The target was a bacterial SnoaL-like domain-containing protein.

Target sequence: MSADKEQIAQAQASKDPVAIVGAFLANSGKDSVAYAASQLVAEDATYTSLNFENPELQQIEPWTGTRKGRQVFVDTFSNVGTYWDVNDFQVTDIFGSGEKVAVFGQFTYTSVALGHRFTSPFSVLAKVENGQIVYFQFMEDTYASAKSFRQSGQWTIKSTQDSTPFQVG

Starting minibinder sequence: SRPNDEIMELLASLLRQLAAAGSRRAPLLAALLRGIRESNLSDGEKARRLQALRRKVEEAFREVARRQ

The two are predicted to dock like this:
């Protein structure tokens, strides 16, 4: 589905941070995100995906961590389909204060490689300056998403000093 | 096109009208429409979600009307 250019232009004209983030998310599909980012994301915007820095997760999910550039937004959203089938993606709340915007929702993905399905909440903290997104932090249940790529194996867990270890997996 | 596609186009247009009227609900409702559009839900499941979204859009229009 191509981008809704009228919605995007309307959001730009409003300069309302909530409208701008909402228009980006509404046009973040594979066939629309390049246009949406070109209009609504600052050239040198910061994108934090799932963590600030986590080398072990990055081996599993190479796009994660903190990166700069409009192209990071495009690559991140346009490449979701390489890793997962998107069964459902729902924004449930969006609101703002000043230049900051909060988004909450949930999604259900199935890994392309293994067919492992999971449902996760997600949240976004975004900042909008001069009508463009300059910061975007996307969070989810990273245990669930990384586990969708686990072909085999279990983890031995010892959560407290006195607990008996157990397996999860 | 399919009837769901026609309803999605109608809702997109109504959501642009809601935004122009100053509805604070318009960004959320537009994101919900995108979620339905981009899902791999069956046609029947999409229709049910679109019907629910239409009700929310109608409620948002009533809310705007009360402010005028």
């Amino acid at each position: 589905m191509s981008a809704d250019k009228e919605q995007i232009a309307q959001a730009q004209a409003s300069k309302d941070p909530v409208a701008i983030v909402g228009a980006f998310l509404a046009n973040s599909g594979k066939d629309s995100v390049a246009y949406a980012a070109s209009q609504l994301v600052a050239e040198d915007a910061t994108y934090t995906s799932l963590n600030f820095e986590n080398p072990e997760l990055q081996q599993i999910e190479p796009w994660t961590g903190t990166r700069k550039g409009r192209q990071v937004f495009v690559d991140t959203f346009s490449n979701v389909g390489t890793y997962w089938d998107v069964n459902d993606f729902q924004v449930t709340d969006i609101f703002g204060s000043g230049e900051k915007v909060a988004v909450f929702g949930q999604f259900t993905y199935t890994s392309v490689a293994l067919g492992h399905r999971f449902t996760s909440p997600f949240s976004v903290l975004a900042k909008v300056e001069n009508g463009q997104i300059v910061y975007f932090q996307f969070m989810e249940d990273t245990y669930a998403s990384a586990k969708s790529f686990r072909q085999s194996g279990q983890w031995t867990i010892k959560s407290t000093q006195d607990s008996t270890p157990f397996q999860v997996g | 096109s399919r009837p769901n596609d026609e309803i999605m186009e109608l809702l997109a247009s109504l959501l642009r009208q809601l935004a122009a009227a100053g509805s604070r609900r318009a960004p959320l409702l537009a994101a919900l429409l995108r979620g339905i559009r981009e899902s791999n839900l069956s046609d029947g499941e999409k229709a049910r979600r679109l019907q629910a979204l239409r009700r929310k859009v109608e409620e948002a229009f009533r809310e705007v009307a009360r402010r005028q």

All structures and binding effects here were computed rather than measured, and could be mistaken.

## Asparagine 40 to tryptophan

The first candidate changed the binder's asparagine 40 to tryptophan, which was predicted to hurt binding. This loop residue had only grazed the target's Val86 and Asn87. The candidate could not be placed reliably on the target, so its contacts offered no explanation, and the edit was dropped.

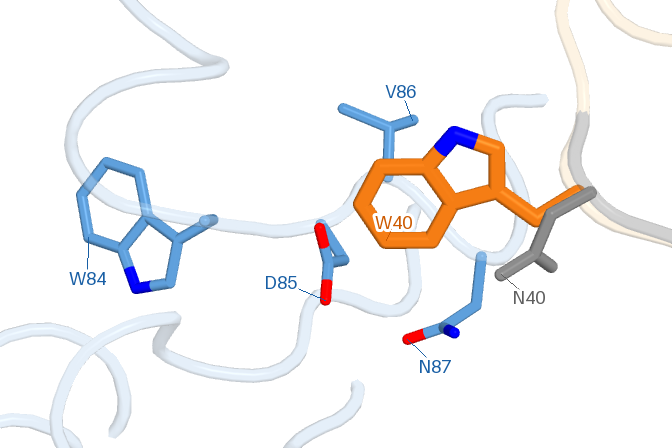
Asparagine 40 (gray) to tryptophan (orange), overlaid on the parent's pose, with target residues Trp84 to Asn87 in blue. In every panel, a dashed line is a polar contact in that particular model; the description keeps to bonds found in a majority of the models.

## Alanine 31 to valine

Changing alanine 31 to valine made the binder's predicted hold far tighter. From helix 2, alanine had touched only the target's Val91, whereas valine also reached Gly22, Leu25 and Ala26. Its two extra methyl groups probably filled a hydrophobic gap between a target helix and strand. This candidate became the parent sequence.

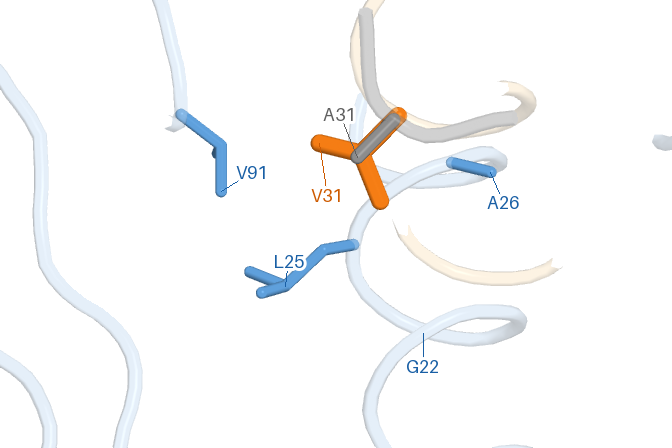
Alanine 31 to valine, with the target's Gly22, Leu25, Ala26 and Val91.

## Arginine 16 to leucine

Predicted affinity after changing arginine 16 to leucine stood below that of the parent sequence. On helix 1, arginine had formed salt bridges with the target's Asp4 and Glu6, rested against Gln7 and made a backbone hydrogen bond to Gln10. Leucine still contacted the last three but lost both salt bridges, the likely cost. Arginine stayed.

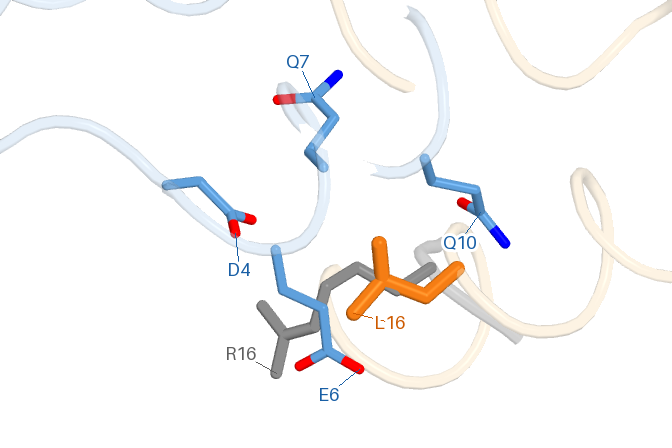
Arginine 16 to leucine, with the target's Asp4, Glu6, Gln7 and Gln10.

## Arginine 16 to methionine

Once arginine 16 was changed to methionine, the modelled interaction was severely undermined, and the edit was discarded. Methionine is long but uncharged, so it could not replace the salt bridges. No dependable bound structure emerged to show why it fared so poorly.

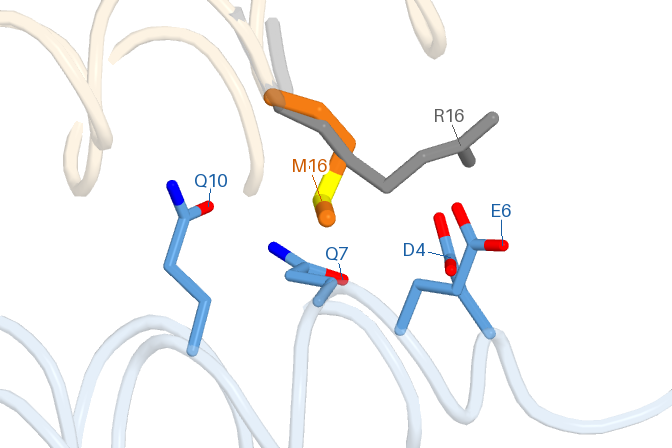
Arginine 16 to methionine, beside the target's Asp4, Glu6, Gln7 and Gln10.

## Glycine 35 to isoleucine

Against the parent sequence, the glycine 35 to isoleucine candidate was predicted to bind far more weakly. Glycine, on helix 2, had just brushed the target's Phe89. There may have been no room for a branched side chain, though the candidate's placement was too uncertain to tell. Glycine was retained.

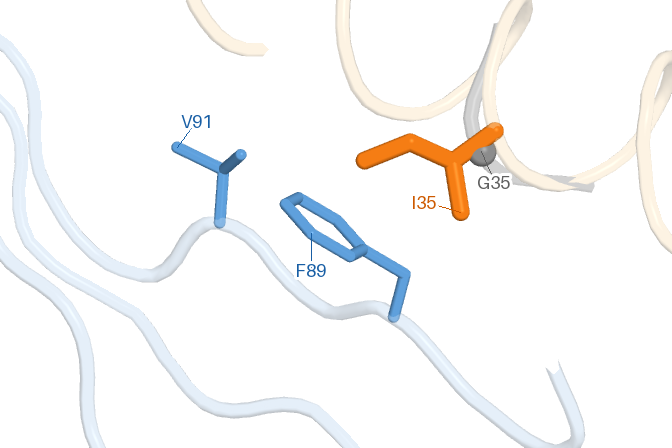
Glycine 35 to isoleucine, with the target's Phe89 and Val91.

## Arginine 16 to tyrosine

Next came arginine 16 to tyrosine, which hurt predicted binding and was not kept. Tyrosine lay against the target's Glu6 and Gln10 and preserved the backbone hydrogen bond, but gave up the salt bridges and the Gln7 contact. This parent sequence seemed to depend on the charge pairing.

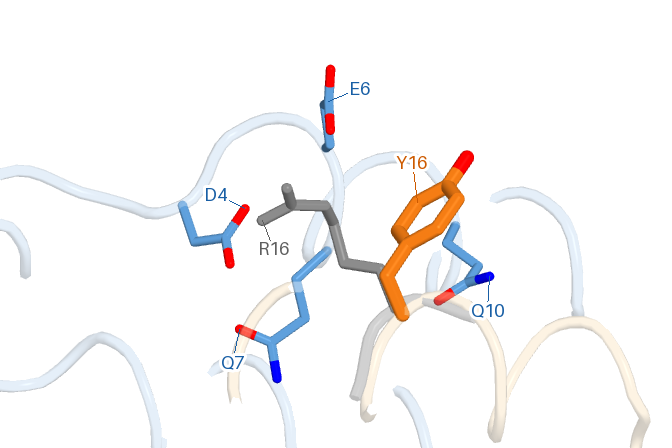
Arginine 16 to tyrosine, with the target's Asp4, Glu6, Gln7 and Gln10.

## Leucine 32 to glutamine

The effect of changing leucine 32 to glutamine was a much tighter computed hold. Leucine, on helix 2, had scarcely reached the target's Val91, while glutamine hydrogen-bonded to that residue's backbone. The binder's loop also engaged: Ser39 bonded to the backbone of target Phe89, and both Ser39 and Leu41 met target Asp88. An amide suits exposed strand backbone, and it may have helped seat the loop. This became the parent sequence.

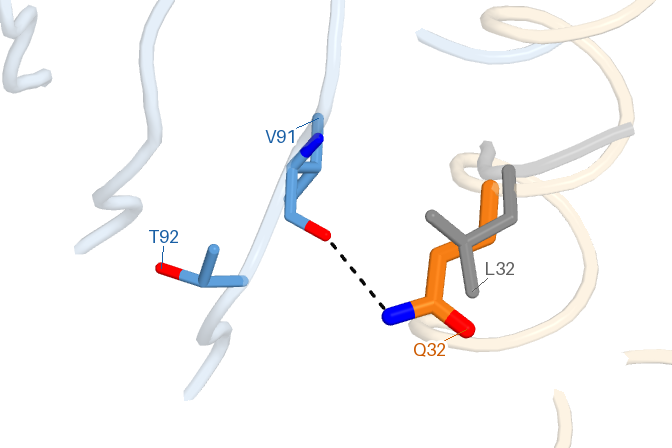
Leucine 32 to glutamine, with the target's Val91 and Thr92.

## Arginine 34 to phenylalanine

Expected affinity after changing arginine 34 to phenylalanine rose above that of the parent sequence. On helix 2, arginine had touched the target's Ala26 and Ser28 and hydrogen-bonded to the latter. Phenylalanine lost that bonding but kept both neighbours and added Leu25, Gly29 and Phe89. Covering this largely nonpolar patch apparently also outweighed losing the bond from binder Asn40 to target Asn87 and the contact of binder Leu41 with target Asp88. The edit was carried forward.

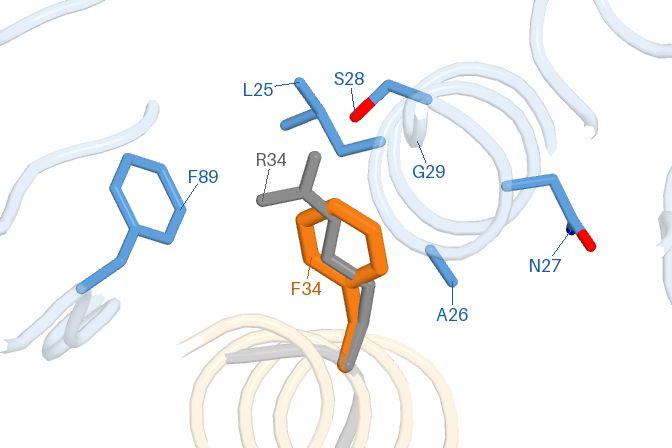
Arginine 34 to phenylalanine, with the target's Leu25 to Gly29 and Phe89.

## Phenylalanine 34 to proline

Once phenylalanine 34 became proline, the predicted interaction was greatly weakened. Of the ring's target partners only Ala26 remained, and the binder's Pro27, Val31 and Ser39 also lost contacts, although its Asn40 regained target Asn87. Proline probably both uncovered the patch and strained helix 2. Phenylalanine stayed.

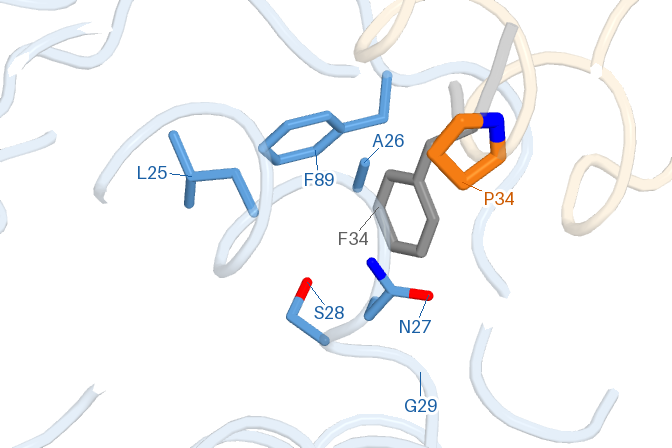
Phenylalanine 34 to proline, with the target's Leu25 to Gly29 and Phe89.

## Arginine 16 to asparagine

The arginine 16 to asparagine candidate and the parent sequence were predicted to bind about equally. Asparagine traded the salt bridges for a hydrogen bond to the target's Asp4, while still contacting Glu6, Gln7 and Gln10. That bond may have compensated, or the remodelled helix 2 may have made the charge less important. The parent sequence was unchanged.

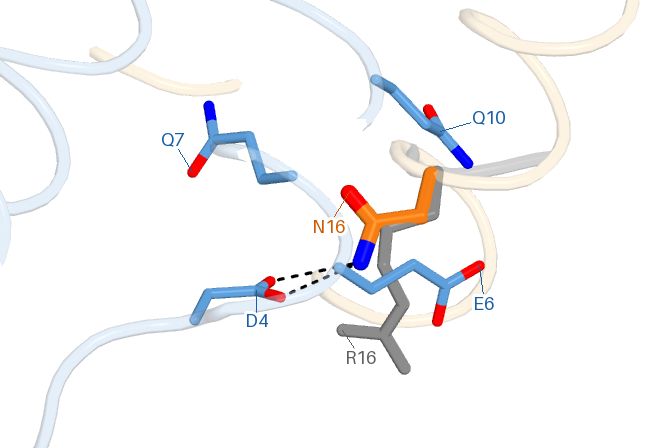
Arginine 16 to asparagine, with the target's Asp4, Glu6, Gln7 and Gln10.

## Alanine 12 to proline

Changing alanine 12 to proline made little difference to predicted binding and was not adopted. Both residues only skimmed the target's Asp4 from helix 1. Proline often disrupts helices, and the contacts did not explain why it was tolerated here.

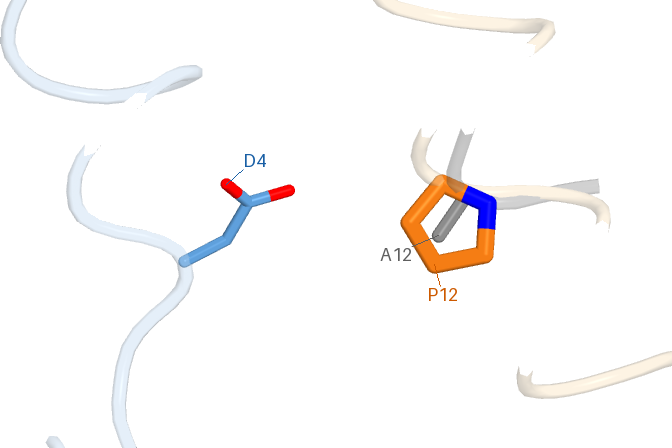
Alanine 12 to proline, near the target's Asp4.

## Arginine 16 to histidine

With arginine 16 changed to histidine, the modelled hold was neither appreciably tighter nor looser. Histidine kept the same target neighbours and replaced the salt bridges to Asp4 and Glu6 with hydrogen bonds, a plausible match for those carboxylates. Arginine remained in place.

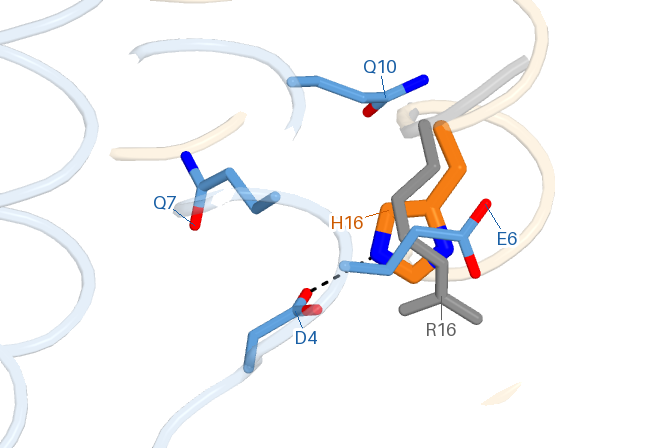
Arginine 16 to histidine, with the target's Asp4, Glu6, Gln7 and Gln10.

## Asparagine 40 to leucine

Computed affinity after changing asparagine 40 to leucine stood roughly level with that of the parent sequence, which was retained. Both residues made a backbone-to-backbone hydrogen bond with the target's Val86, something that needs no particular side chain. Leucine's added packing against target Asp85 and Val86 brought no evident benefit.

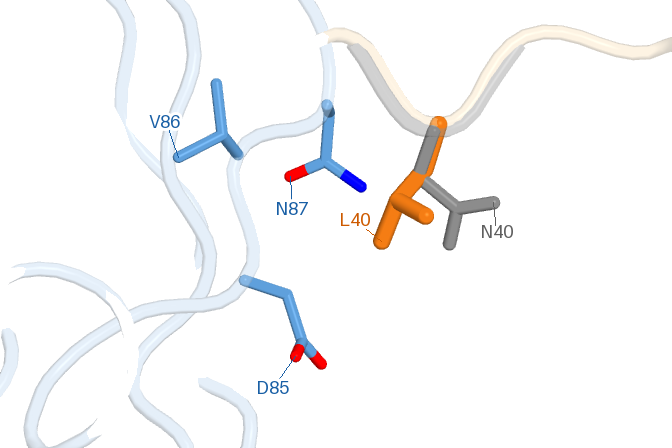
Asparagine 40 to leucine, with the target's Asp85, Val86 and Asn87.

## Alanine 19 to glutamine

Once the binder's alanine 19 was changed to glutamine, the predicted interaction was essentially preserved. From helix 1, alanine had grazed the target's Gln10. Glutamine also approached target Ala11, Ser14 and Ala19, but presumably too lightly to matter. The edit was left out.

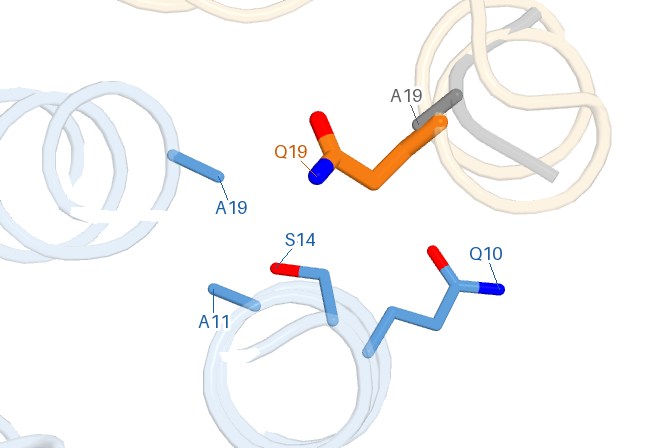
Alanine 19 to glutamine, with the target's Gln10, Ala11, Ser14 and Ala19.

## Proline 27 to leucine

Compared with the parent sequence, the proline 27 to leucine candidate was expected to bind much more weakly. Either residue, on helix 2, sat against the target's Val18 and Ala19. The losses lay elsewhere: binder Leu28 left target Asp93, and binder Ser39 left target Asp88 and Phe89, despite new contacts from the binder's Asn40 and Leu41. Proline may have set the helix's position, and it was kept.

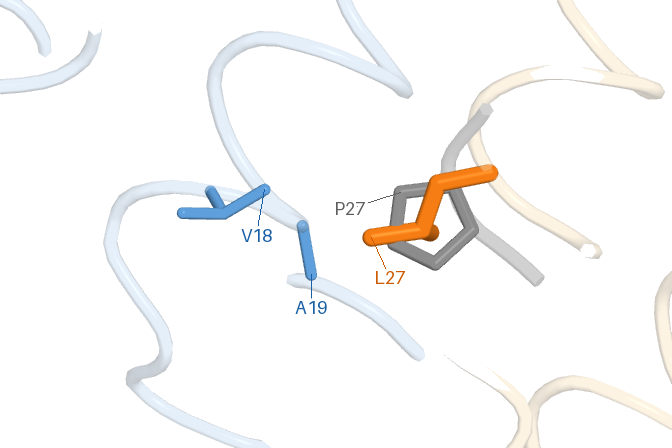
Proline 27 to leucine, with the target's Val18 and Ala19.

## Glutamate 38 to glutamine

Then came glutamate 38 to glutamine, which left predicted binding about the same and was not carried forward. Both side chains made only glancing contact from helix 2 with the target's Gly29 and Val86, suggesting that the charge contributed little.

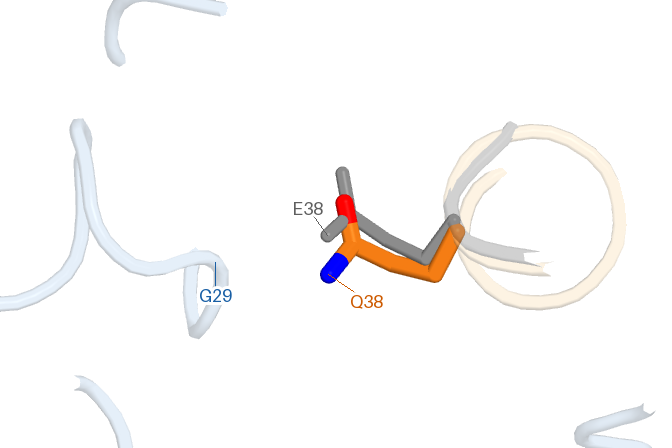
Glutamate 38 to glutamine, near the target's Gly29.

## Arginine 16 to tyrosine in a different parent

Changing arginine 16 to tyrosine, now alongside Gln32 and Phe34, left the predicted hold much as it was. As before, tyrosine touched the target's Glu6 and Gln10 without salt bridges. Since the same edit had been costly earlier, the additions on helix 2 had probably reduced the reliance on this site. Arginine stayed.

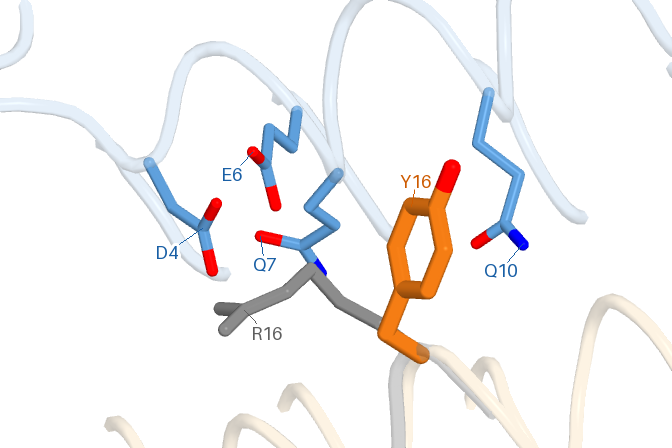
Arginine 16 to tyrosine, beside the target's Asp4, Glu6, Gln7 and Gln10.

## Leucine 28 to isoleucine

Predicted affinity after changing leucine 28 to isoleucine was about level with that of the parent sequence. From helix 2, leucine had lain along the target strand from Val91 to Ile94. Isoleucine reached only Asp93 and Ile94, which apparently sufficed, but the edit was not adopted.

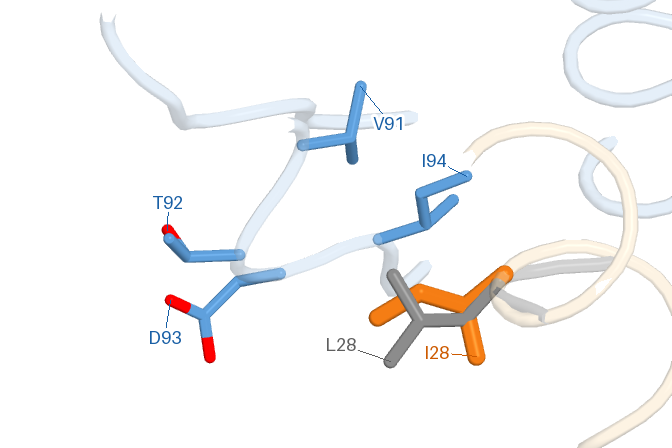
Leucine 28 to isoleucine, with the target's Val91, Thr92, Asp93 and Ile94.

## What the predictions favored

The best candidate combined alanine 31 to valine, leucine 32 to glutamine and arginine 34 to phenylalanine. Its interface was confidently modelled, and it was predicted to bind far better than the starting sequence.

Best sequence: SRPNDEIMELLASLLRQLAAAGSRRAPLLAVQLFGIRESNLSDGEKARRLQALRRKVEEAFREVARRQ

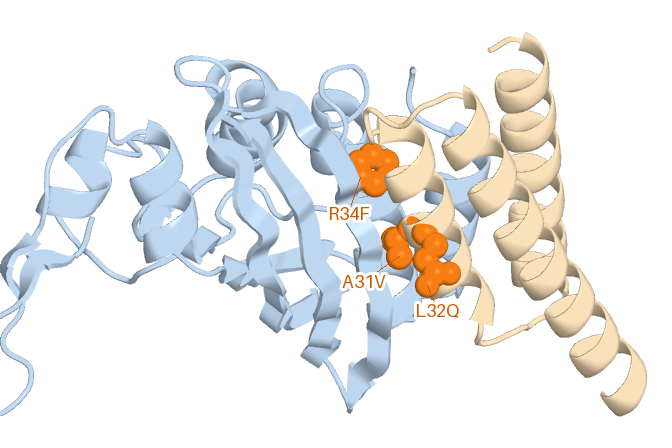
The whole complex, with the target pale blue, the binder pale orange and side chains that differ from the start as orange spheres.

The predictions favored an interface carried by the binder's helix 2. They preferred a compact hydrophobic side chain at 31, between the target's Leu25 and Val91, an amide at 32 to bond with the backbone of target Val91, and an aromatic ring at 34 against target Leu25 and Phe89. Either leucine or isoleucine served at binder position 28, and the loop at 39 and 40 added hydrogen bonds to the target's backbone.

At binder position 16, arginine complemented the target's acidic Asp4 and Glu6, although asparagine, histidine and tyrosine did about as well once Gln32 and Phe34 were present. Edits at the lightly touching positions 12, 19 and 38 changed little. The predictions favored keeping the binder's Pro27 and Gly35, where leucine and isoleucine respectively were very costly, and avoiding proline at 34. On the earlier parents where they were tried, tryptophan at 40 and leucine or methionine at 16 were also disfavored.